# An antibody Fv against a DUF4242 domain-containing protein

An arginine sits on a helix of the target, a DUF4242 domain-containing protein, just after a phenylalanine and a proline. The site thus offers a positive charge beside a nonpolar surface. All structures and binding effects here are inferred by computation, not observed in experiments.

Target sequence: MAERDAALPPDACVAPSNGTPPDEEDAMYVVVHHKILNPETAFPRGQALIDGTGAPDGTRVLQFYPHVDGSVVTCLWETNSVADVQAFADATLGDASVNVCYEVDTEKAFADPPAGLRPKSAPDA

Starting Fv: VH: QVQLVQSGAEVKKPGASVKVSCKGSGYTFTNSFIHWVRQAPGQRLEWIGEINPKYEFARYNQKFKGRVTLTVDISASTAYMELSSLRSEDTAVYYCARNVDKISDLAIWGQGTLVTVSS VL: DVVMTQSPLSLPVTPGEPASISCRSSQSLENIFGLNYVNWYLQKPGQSPQLLIYGASKRFSGVPDRFSGSGSGTDFTLKISRVEAEDVGVYYCMQYMKLPFTFGQGTKVEIK

Folding the sequences together gives this model.
């Protein structure tokens, strides 16, 4: 997991191991819509988002919903702030994607696990 | 037409730091990621890290964790790589490279900067 | 890290003859849309690397059409249909599917 600011101390851009895990009671969920402008760079850079490389503490991708033609991707994130996800997505993807984030209303949202989707590959697993 | 021009060769002692510059021209500096790659004599190329100049957002090869810092000066269209706690095995040619829109990352390369670490 | 393995490591050629260089990765470089994230570079003696092929098969601007790339998944090939004297140097494959980006060992192409 990584920090919000680029070029922060080494530990912040690794792994850990990584900083303090989010408190489940304080965690929020964010939806990101990605409009893919350049798939040649967006998807390799997007793998770093999925893997959490450079992510702020407590910020990780939970679900990944690519359009069948790859032109649009929608993701669900767990994070401590919308701004963290917006900044991390924008900084990672650069001009290859336009990224729009919004916070999920957890009182109104629901999530049944769909039977036909594959599980996320574990980072570093 | 040369798009990335790097600073000149450096000779350093073990334990010192070096800061290599990479000046971009002929394109919009903030629209391209800058990557850093090194090549020790007779060795394969080794990716050090990348920075998005627009957000000053860097990611590093974990091999260099704790010793490398990537920065930019947007007003000067210049990227910097600083490597600290130098050892003799850090002797290499250091390259910057950028993506080209619609192409790929590491598309256009600078001329390289030789860093020699010796007592 | 993804390991990139090139063969051969040394390739003496006669001008006008074809050449072929193989690159194998330790894991798939193909995304879910069938895109393959491999670049090929030529480093001529005393020069920085120059991009030849990106996305496994696409020629970079200004690269002669005697250079072609192919492959998918874990197996990739660079071909030179007719080697010219200016083509000597070390050829590298690079993967950019996952960080850190990693390079093959290089294939030294030289005129025999």
């Amino acid at each position: 997991m990584a920090e919000r600011d680029a070029a922060l101390p080494p530990d912040a851009c690794v792994a850990p191991s990584n900083g303090t895990p989010p408190d489940e009671e304080d965690a929020m969920y964010v939806v990101v819509h990605h409009k893919i402008l350049n798939p040649e760079t967006a998807f390799p850079r997007g793998q770093a988002l999925i893997d959490g490389t450079g992510a702020p503490d407590g910020t990780r991708v939970l679900q990944f919903y690519p359009h069948v033609d790859g032109s649009v991707v929608t993701c669900l994130w767990e994070t401590n702030s919308v701004a963290d996800v917006q900044a991390f997505a924008d900084a990672t993807l650069g001009d290859a994607s336009v990224n729009v984030c919004y916070e999920v209303d957890t009182e109104k949202a629901f999530a049944d696990p769909p039977a036909g989707l594959r599980p996320k590959s574990a980072p570093d697993a | 037409q040369v798009q990335l021009v790097q600073s000149g060769a450096e000779v350093k002692k073990p334990g010192a730091s070096v800061k290599v510059s990479c000046k971009g021209s002929g394109y919009t500096f903030t629209n391209s990621f800058i990557h850093w790659v090194r090549q020790a004599p007779g060795q394969r190329l080794e990716w050090i890290g990348e920075i998005n100049p627009k957000y000053e957002f860097a990611r590093y090869n974990q091999k260099f964790k704790g010793r490398v810092t990537l920065t930019v000066d947007i007003s000067a269209s210049t990227a910097y790589m600083e490597l600290s706690s130098l050892r003799s095995e850090d002797t290499a040619v250091y390259y910057c490279a950028r993506n080209v829109d619609k192409i790929s990352d590491l598309a256009i390369w600078g001329q390289g900067t030789l860093v020699t670490v010796s007592s | 890290d993804v390991v990139m393995t090139q063969s051969p490591l040394s390739l003496p050629v006669t001008p006008g003859e074809p050449a072929s260089i193989s690159c194998r990765s330790s894991q798939s470089l193909e995304n879910i849309f069938g895109l393959n994230y491999v670049n090929w570079y030529l480093q001529k003696p005393g020069q920085s690397p120059q991009l030849l092929i990106y996305g496994a098969s696409k020629r970079f601007s200004g690269v002669p059409d005697r250079f072609s790339g192919s492959g998918s998944g874990t197996d990739f090939t660079l071909k030179i249909s007719r080697v010219e004297a200016e083509d000597v140097g070390v050829y590298y494959c690079m993967q950019y599917m996952k960080l850190p980006f990693t390079f093959g060992q290089g294939t030294k192409v030289e005129i025999k």

Numbering is sequential along each chain. Binder residues are marked VH or VL, and unmarked residues belong to the target. At the start, VH Phe33 lies against Arg45 and VH Asp105 pairs with its charge, while VL aromatics cover Phe43, Pro44 and Pro66.

## CDR-L3 along the target helix

The mutant with VH N31S and VL M97L has higher predicted affinity than the starting design. VL Met97 only grazes Pro44 and Gln47, whereas leucine rests against Pro44, so its branched shape may fit the proline ring better. VH residue 31 remains at the fringe of Asp95.

Elsewhere, VH Glu50 gains a salt bridge to Arg45 and VH Phe33 reaches Leu93. VH Arg59 leaves Thr53 and approaches the like charge of Arg45, and contacts with Thr92 and Asp69 lapse. Neither edit can be credited alone, and both enter the current lead.

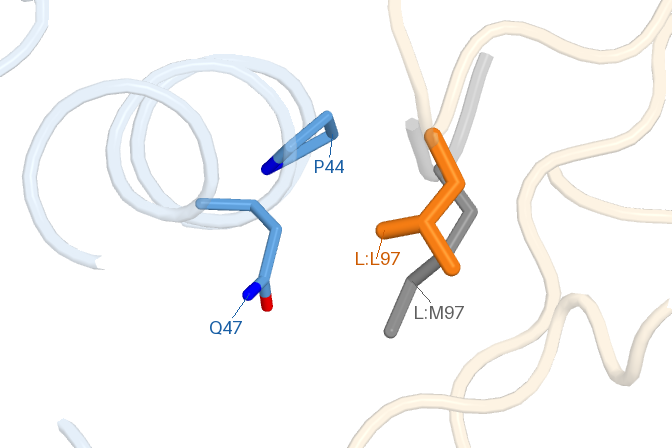
VL M97L is shown beside Pro44 and Gln47, with the old side chain gray, the new one orange and target residues blue. In every panel, a dashed line is a polar contact in that particular model; a bond that most other predictions lack is treated as absent in the text.

Introduced into the current lead, VL K98Y improves the computed affinity. The lysine, originally paired with Asp51, hardly reaches it by this stage. Tyrosine lies against Gln47, and its broad ring plausibly offers more than a loosely engaged charge. VL Phe33 loses touch with Gly70. The edit is kept.

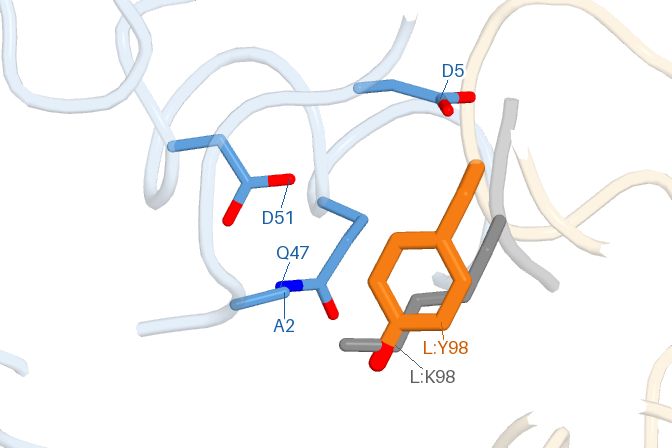
VL K98Y is shown with target residues including Gln47 and Asp51.

## The VH loops around Arg45

Set against the current lead, the mutant with VH E50G, F57V, I103Y and D105Q is at a large predicted disadvantage. It has no reliable docked arrangement, so only the old contacts can be read. VH Glu50 and VH Asp105 both form salt bridges with Arg45, VH Phe57 covers Phe88 and Ala91, and VH Ile103 skims Glu40. Removing both acidic partners of the arginine is a likely cause, though the other edits may contribute. All four are dropped.

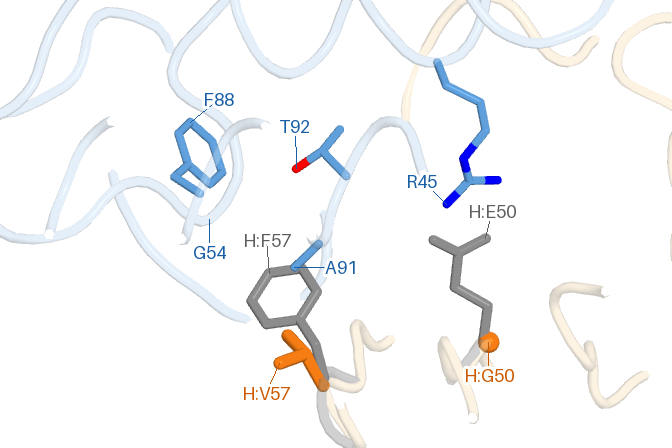
VH F57V and E50G are laid onto the earlier design's pose, near Arg45, Phe88 and Ala91.

## CDR-L1 and the margins of the site

With VH I103S and VL I32V, the Fv is expected to come out ahead of the current lead. VL Val32 sits against Phe64 as the isoleucine does, and VH residue 103 stays marginal to Glu40. The contacts do not explain the gain, although serine may suit a position where a hydrophobic side chain finds little to cover. Both edits are kept.

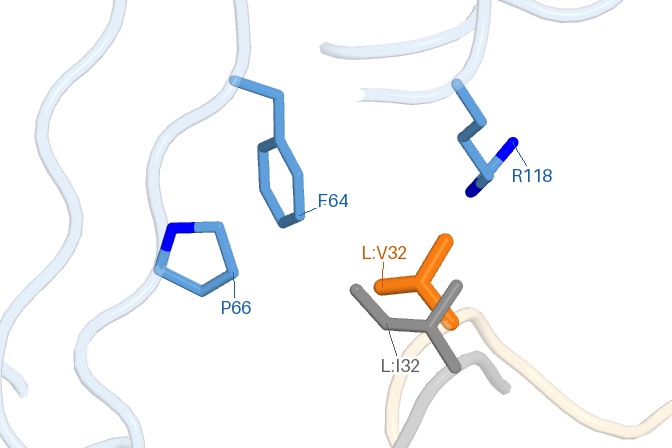
VL I32V is shown with Phe64, Pro66 and Arg118.

The predicted change in binding for VL A56V is an increase. Neither side chain makes lasting contact with the target from this CDR-L2 position. Across the interface, VH Phe57 regains contact with Phe88, so the effect is presumably indirect, by an unclear route. The valine is carried forward.

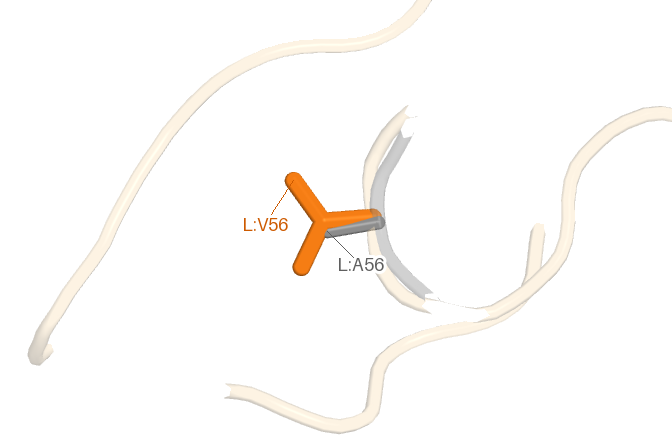
VL A56V is shown, with no target residue close enough to draw.

## CDR-H2 and CDR-L3

The mutant with VH Y55H and V100S has a modelled affinity similar to that of the current lead. Histidine keeps the tyrosine's contacts with Asp90 and Ala91, suggesting that a smaller ring is enough. VH residue 100 stays off the target, while neighboring VH Asp101 now makes its hydrogen bond to Asn38 through backbone. The current lead stands.

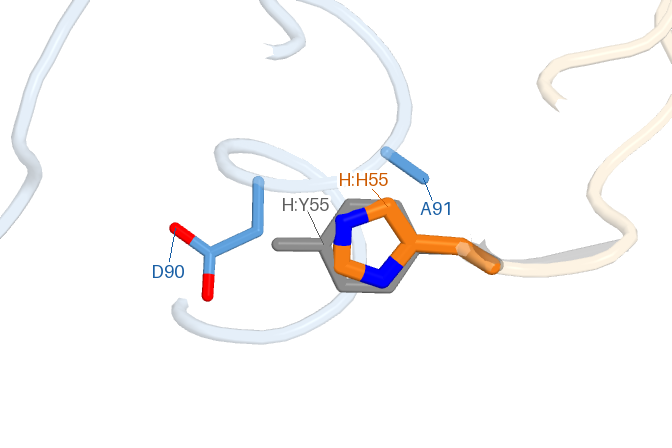
VH Y55H is shown with Asp90 and Ala91.

Introduced together, VH Y55K and A107R with VL Y98H and L99I severely compromise predicted affinity. VH Lys55 gives up the packing on Asp90 and Ala91, and VL His98 only brushes Gln47 and Asp51. VH Phe57 also leaves Phe88. VL Ile99 keeps the leucine's contact with Thr53, and VH residue 107 has no steady partner in either form. Losing two packed tyrosines may explain the fall, but an indirect cost of the new arginine cannot be excluded. The set is discarded.

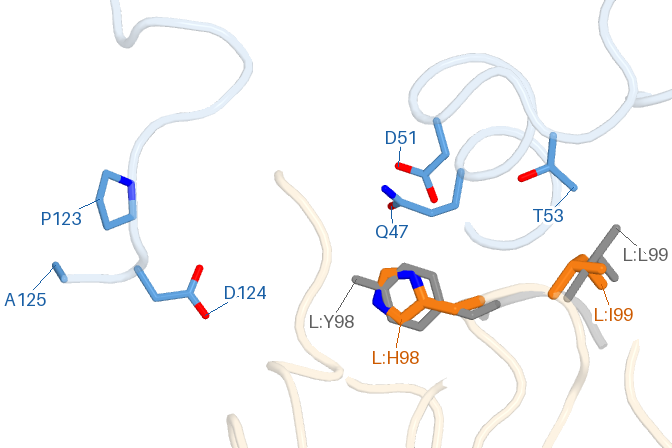
VL Y98H and L99I are shown with target residues including Gln47, Asp51 and Thr53.

Between VL L97Y and the current lead, computed binding favors the lead by a wide margin. VL Leu97 now rests on Gln47; tyrosine contacts both Pro44 and Gln47 and hydrogen-bonds to the latter. However, the Fv shifts on the target. It gains contacts with Gly70 and Glu40 but loses the VH Lys54 salt bridge to Asp95, the VH Asp101 hydrogen bond to Asn38 and VL Val32 packing on Ile50. The ring seems too large to fit without disturbing distant contacts, and leucine stays.

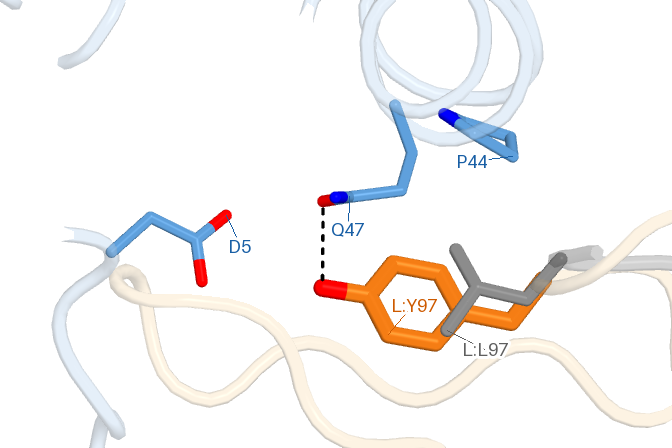
VL L97Y is shown with Asp5, Pro44 and Gln47.

## Aromatic contacts and their surroundings

A mutant combining VH F33D and N52Y with VL F33E and Y98Q is expected to fall far behind the current lead. No trustworthy bound structure emerges. In the lead, VH Phe33 covers Arg45 and Gly94, VH Asn52 hydrogen-bonds to the Ala91 backbone, and VL Tyr98 lies on Gln47. VL Phe33 occupies a patch formed by Phe43, Phe64 and Pro66. Removing three rings and placing a carboxylate at that nonpolar patch probably costs a great deal, though the effects cannot be separated. None is kept.

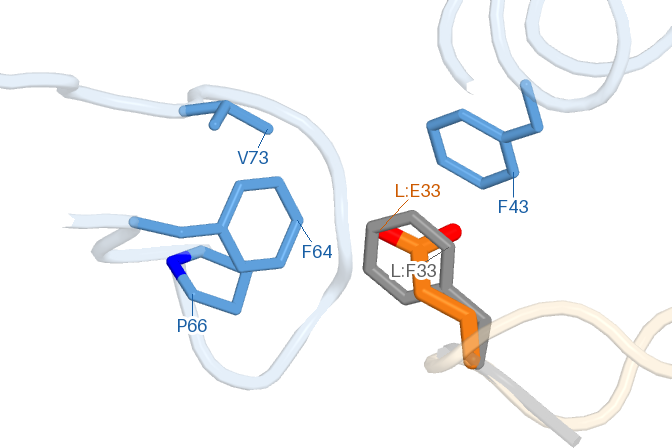
VL F33E is laid onto the earlier design's pose, beside Phe43, Phe64, Pro66 and Val73.

For VH S103L with VL L99I, the predicted change in binding is a decrease. VH Leu103, like the serine, hardly meets Glu40, and VL Ile99 loosens the contact with Thr53, although VH Lys102 gains packing on Asn38. Either the poorly engaged hydrophobe or the looser fit could be responsible. The pair is set aside.

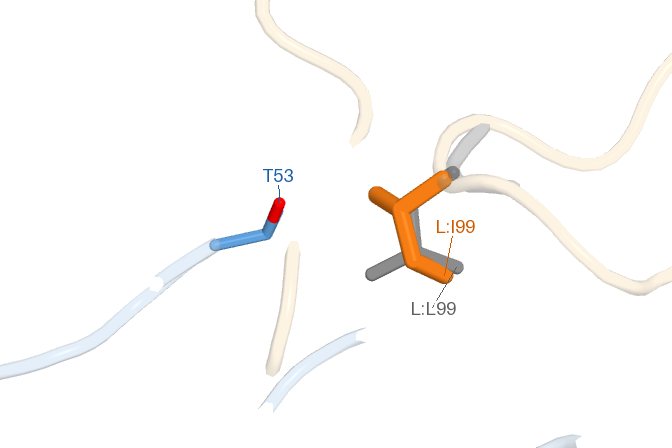
VL L99I is shown beside Thr53.

The VL S28T mutant is similar to the current lead in predicted affinity. Neither serine nor threonine engages the target steadily, so the added methyl group appears to have nothing to act on. Serine stays.

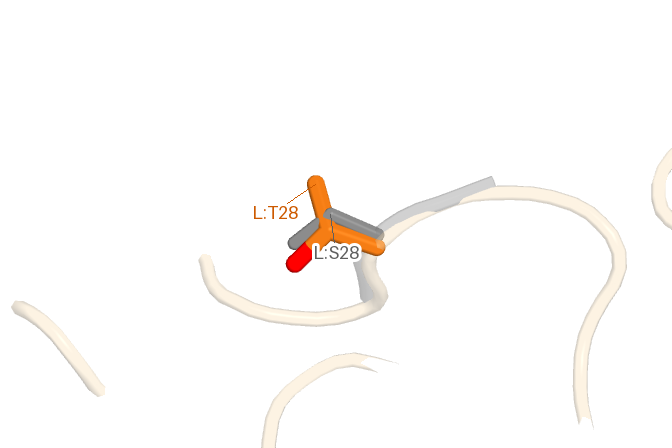
VL S28T is shown, with no target residue near enough to appear.

Introducing VL F33W conserves the modelled affinity. Tryptophan keeps the contacts with Phe43, Phe64 and Pro66 and extends to Val73. The patch seems to accept a larger ring without rewarding it, and phenylalanine remains.

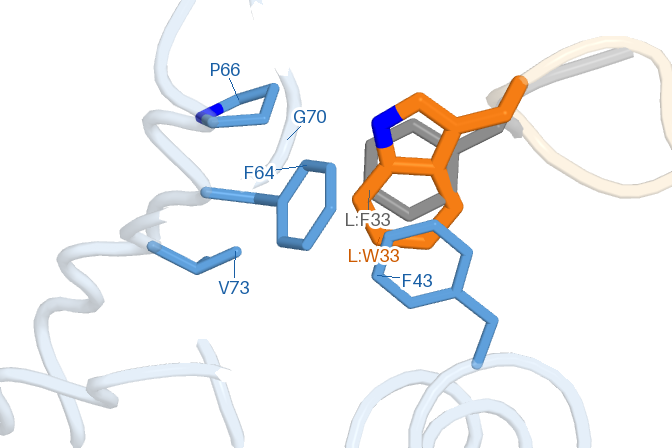
VL F33W is shown with Phe43, Phe64, Pro66, Gly70 and Val73.

## Arg45 and the Gly94–Asp95 loop

VH D105E against the current lead is a tie in predicted binding. Glutamate preserves the salt bridge with Arg45, suggesting that charge matters more here than side-chain length. VL Leu97 picks up Pro44 again, without evident benefit. Aspartate stays.

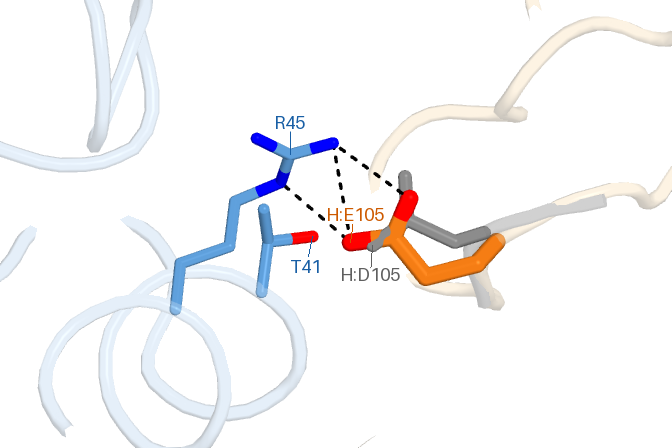
VH D105E is shown with Thr41 and Arg45.

With VH F33W, Y55H and S104D plus VL L99I, the Fv is expected to come out ahead of the current lead. VH Trp33 retains Arg45 and Gly94 and adds Thr41 and Leu93. VH Asp104 forms a salt bridge with Arg45, where serine has no steady partner. VH His55 trades the tyrosine's packing on Asp90 and Ala91 for a hydrogen bond to Asp95, and VL Ile99 stays on Thr53.

VH Lys102 also settles against Asn38, with backbone hydrogen bonds to it and Thr41. In exchange, VH Asn52 releases Ala91, VH Phe57 leaves Phe88 and VH Asp101 loses Asn38. The broader ring and new acid are plausible contributors, but neither is tested alone. All four edits are kept.

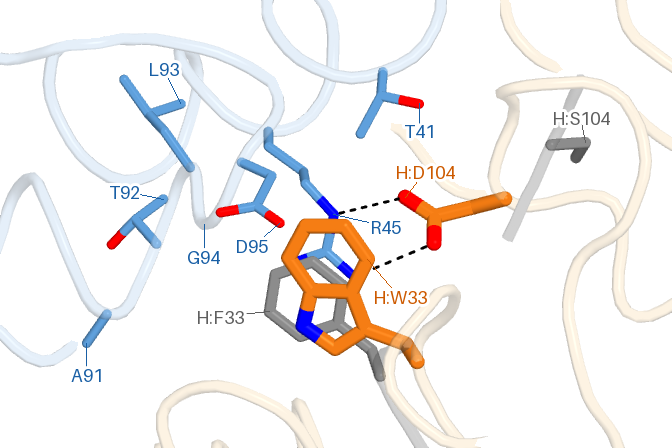
VH F33W and S104D are shown with target residues including Thr41, Arg45, Leu93 and Gly94.

## The whole interface

This mutant is the best design overall, with predicted binding far better than at the start. It carries VH N31S, F33W, Y55H, I103S and S104D, and VL I32V, A56V, M97L, K98Y and L99I.

Final Fv: VH: QVQLVQSGAEVKKPGASVKVSCKGSGYTFTSSWIHWVRQAPGQRLEWIGEINPKHEFARYNQKFKGRVTLTVDISASTAYMELSSLRSEDTAVYYCARNVDKSDDLAIWGQGTLVTVSS VL: DVVMTQSPLSLPVTPGEPASISCRSSQSLENVFGLNYVNWYLQKPGQSPQLLIYGVSKRFSGVPDRFSGSGSGTDFTLKISRVEAEDVGVYYCMQYLYIPFTFGQGTKVEIK

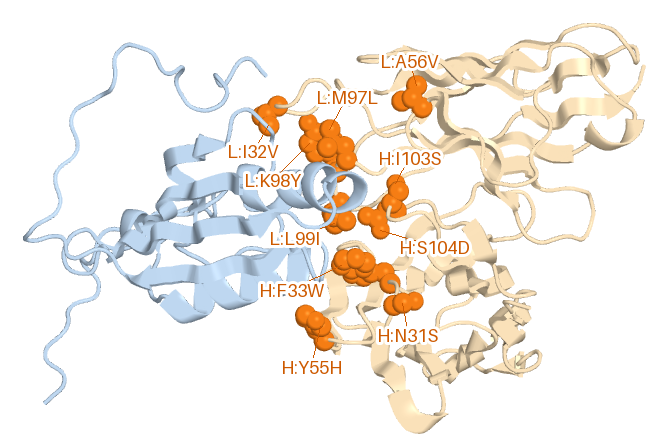
The final complex is shown with the target pale blue, the binder pale orange and side chains that differ from the start as orange spheres.

The predictions favor surrounding Arg45 with an aromatic ring at VH 33 and acids at VH 50 and in CDR-H3, at VH 104 or 105. They also favor phenylalanine or tryptophan at VL 33 over Phe43, Phe64 and Pro66, with valine alongside at VL 32. Along Pro44 and Gln47, the preferred fit is leucine at VL 97 among tyrosines at VL 37, 96 and 98. Lysines at VH 54 and VL 58 meet the charges of Asp95 and Glu40.

The predictions weigh against a bulky ring at VL 97, and against combinations that remove the acidic partners of Arg45 or replace several packed aromatics with polar side chains. An added contact is not enough on its own, particularly if it displaces the rest of the interface.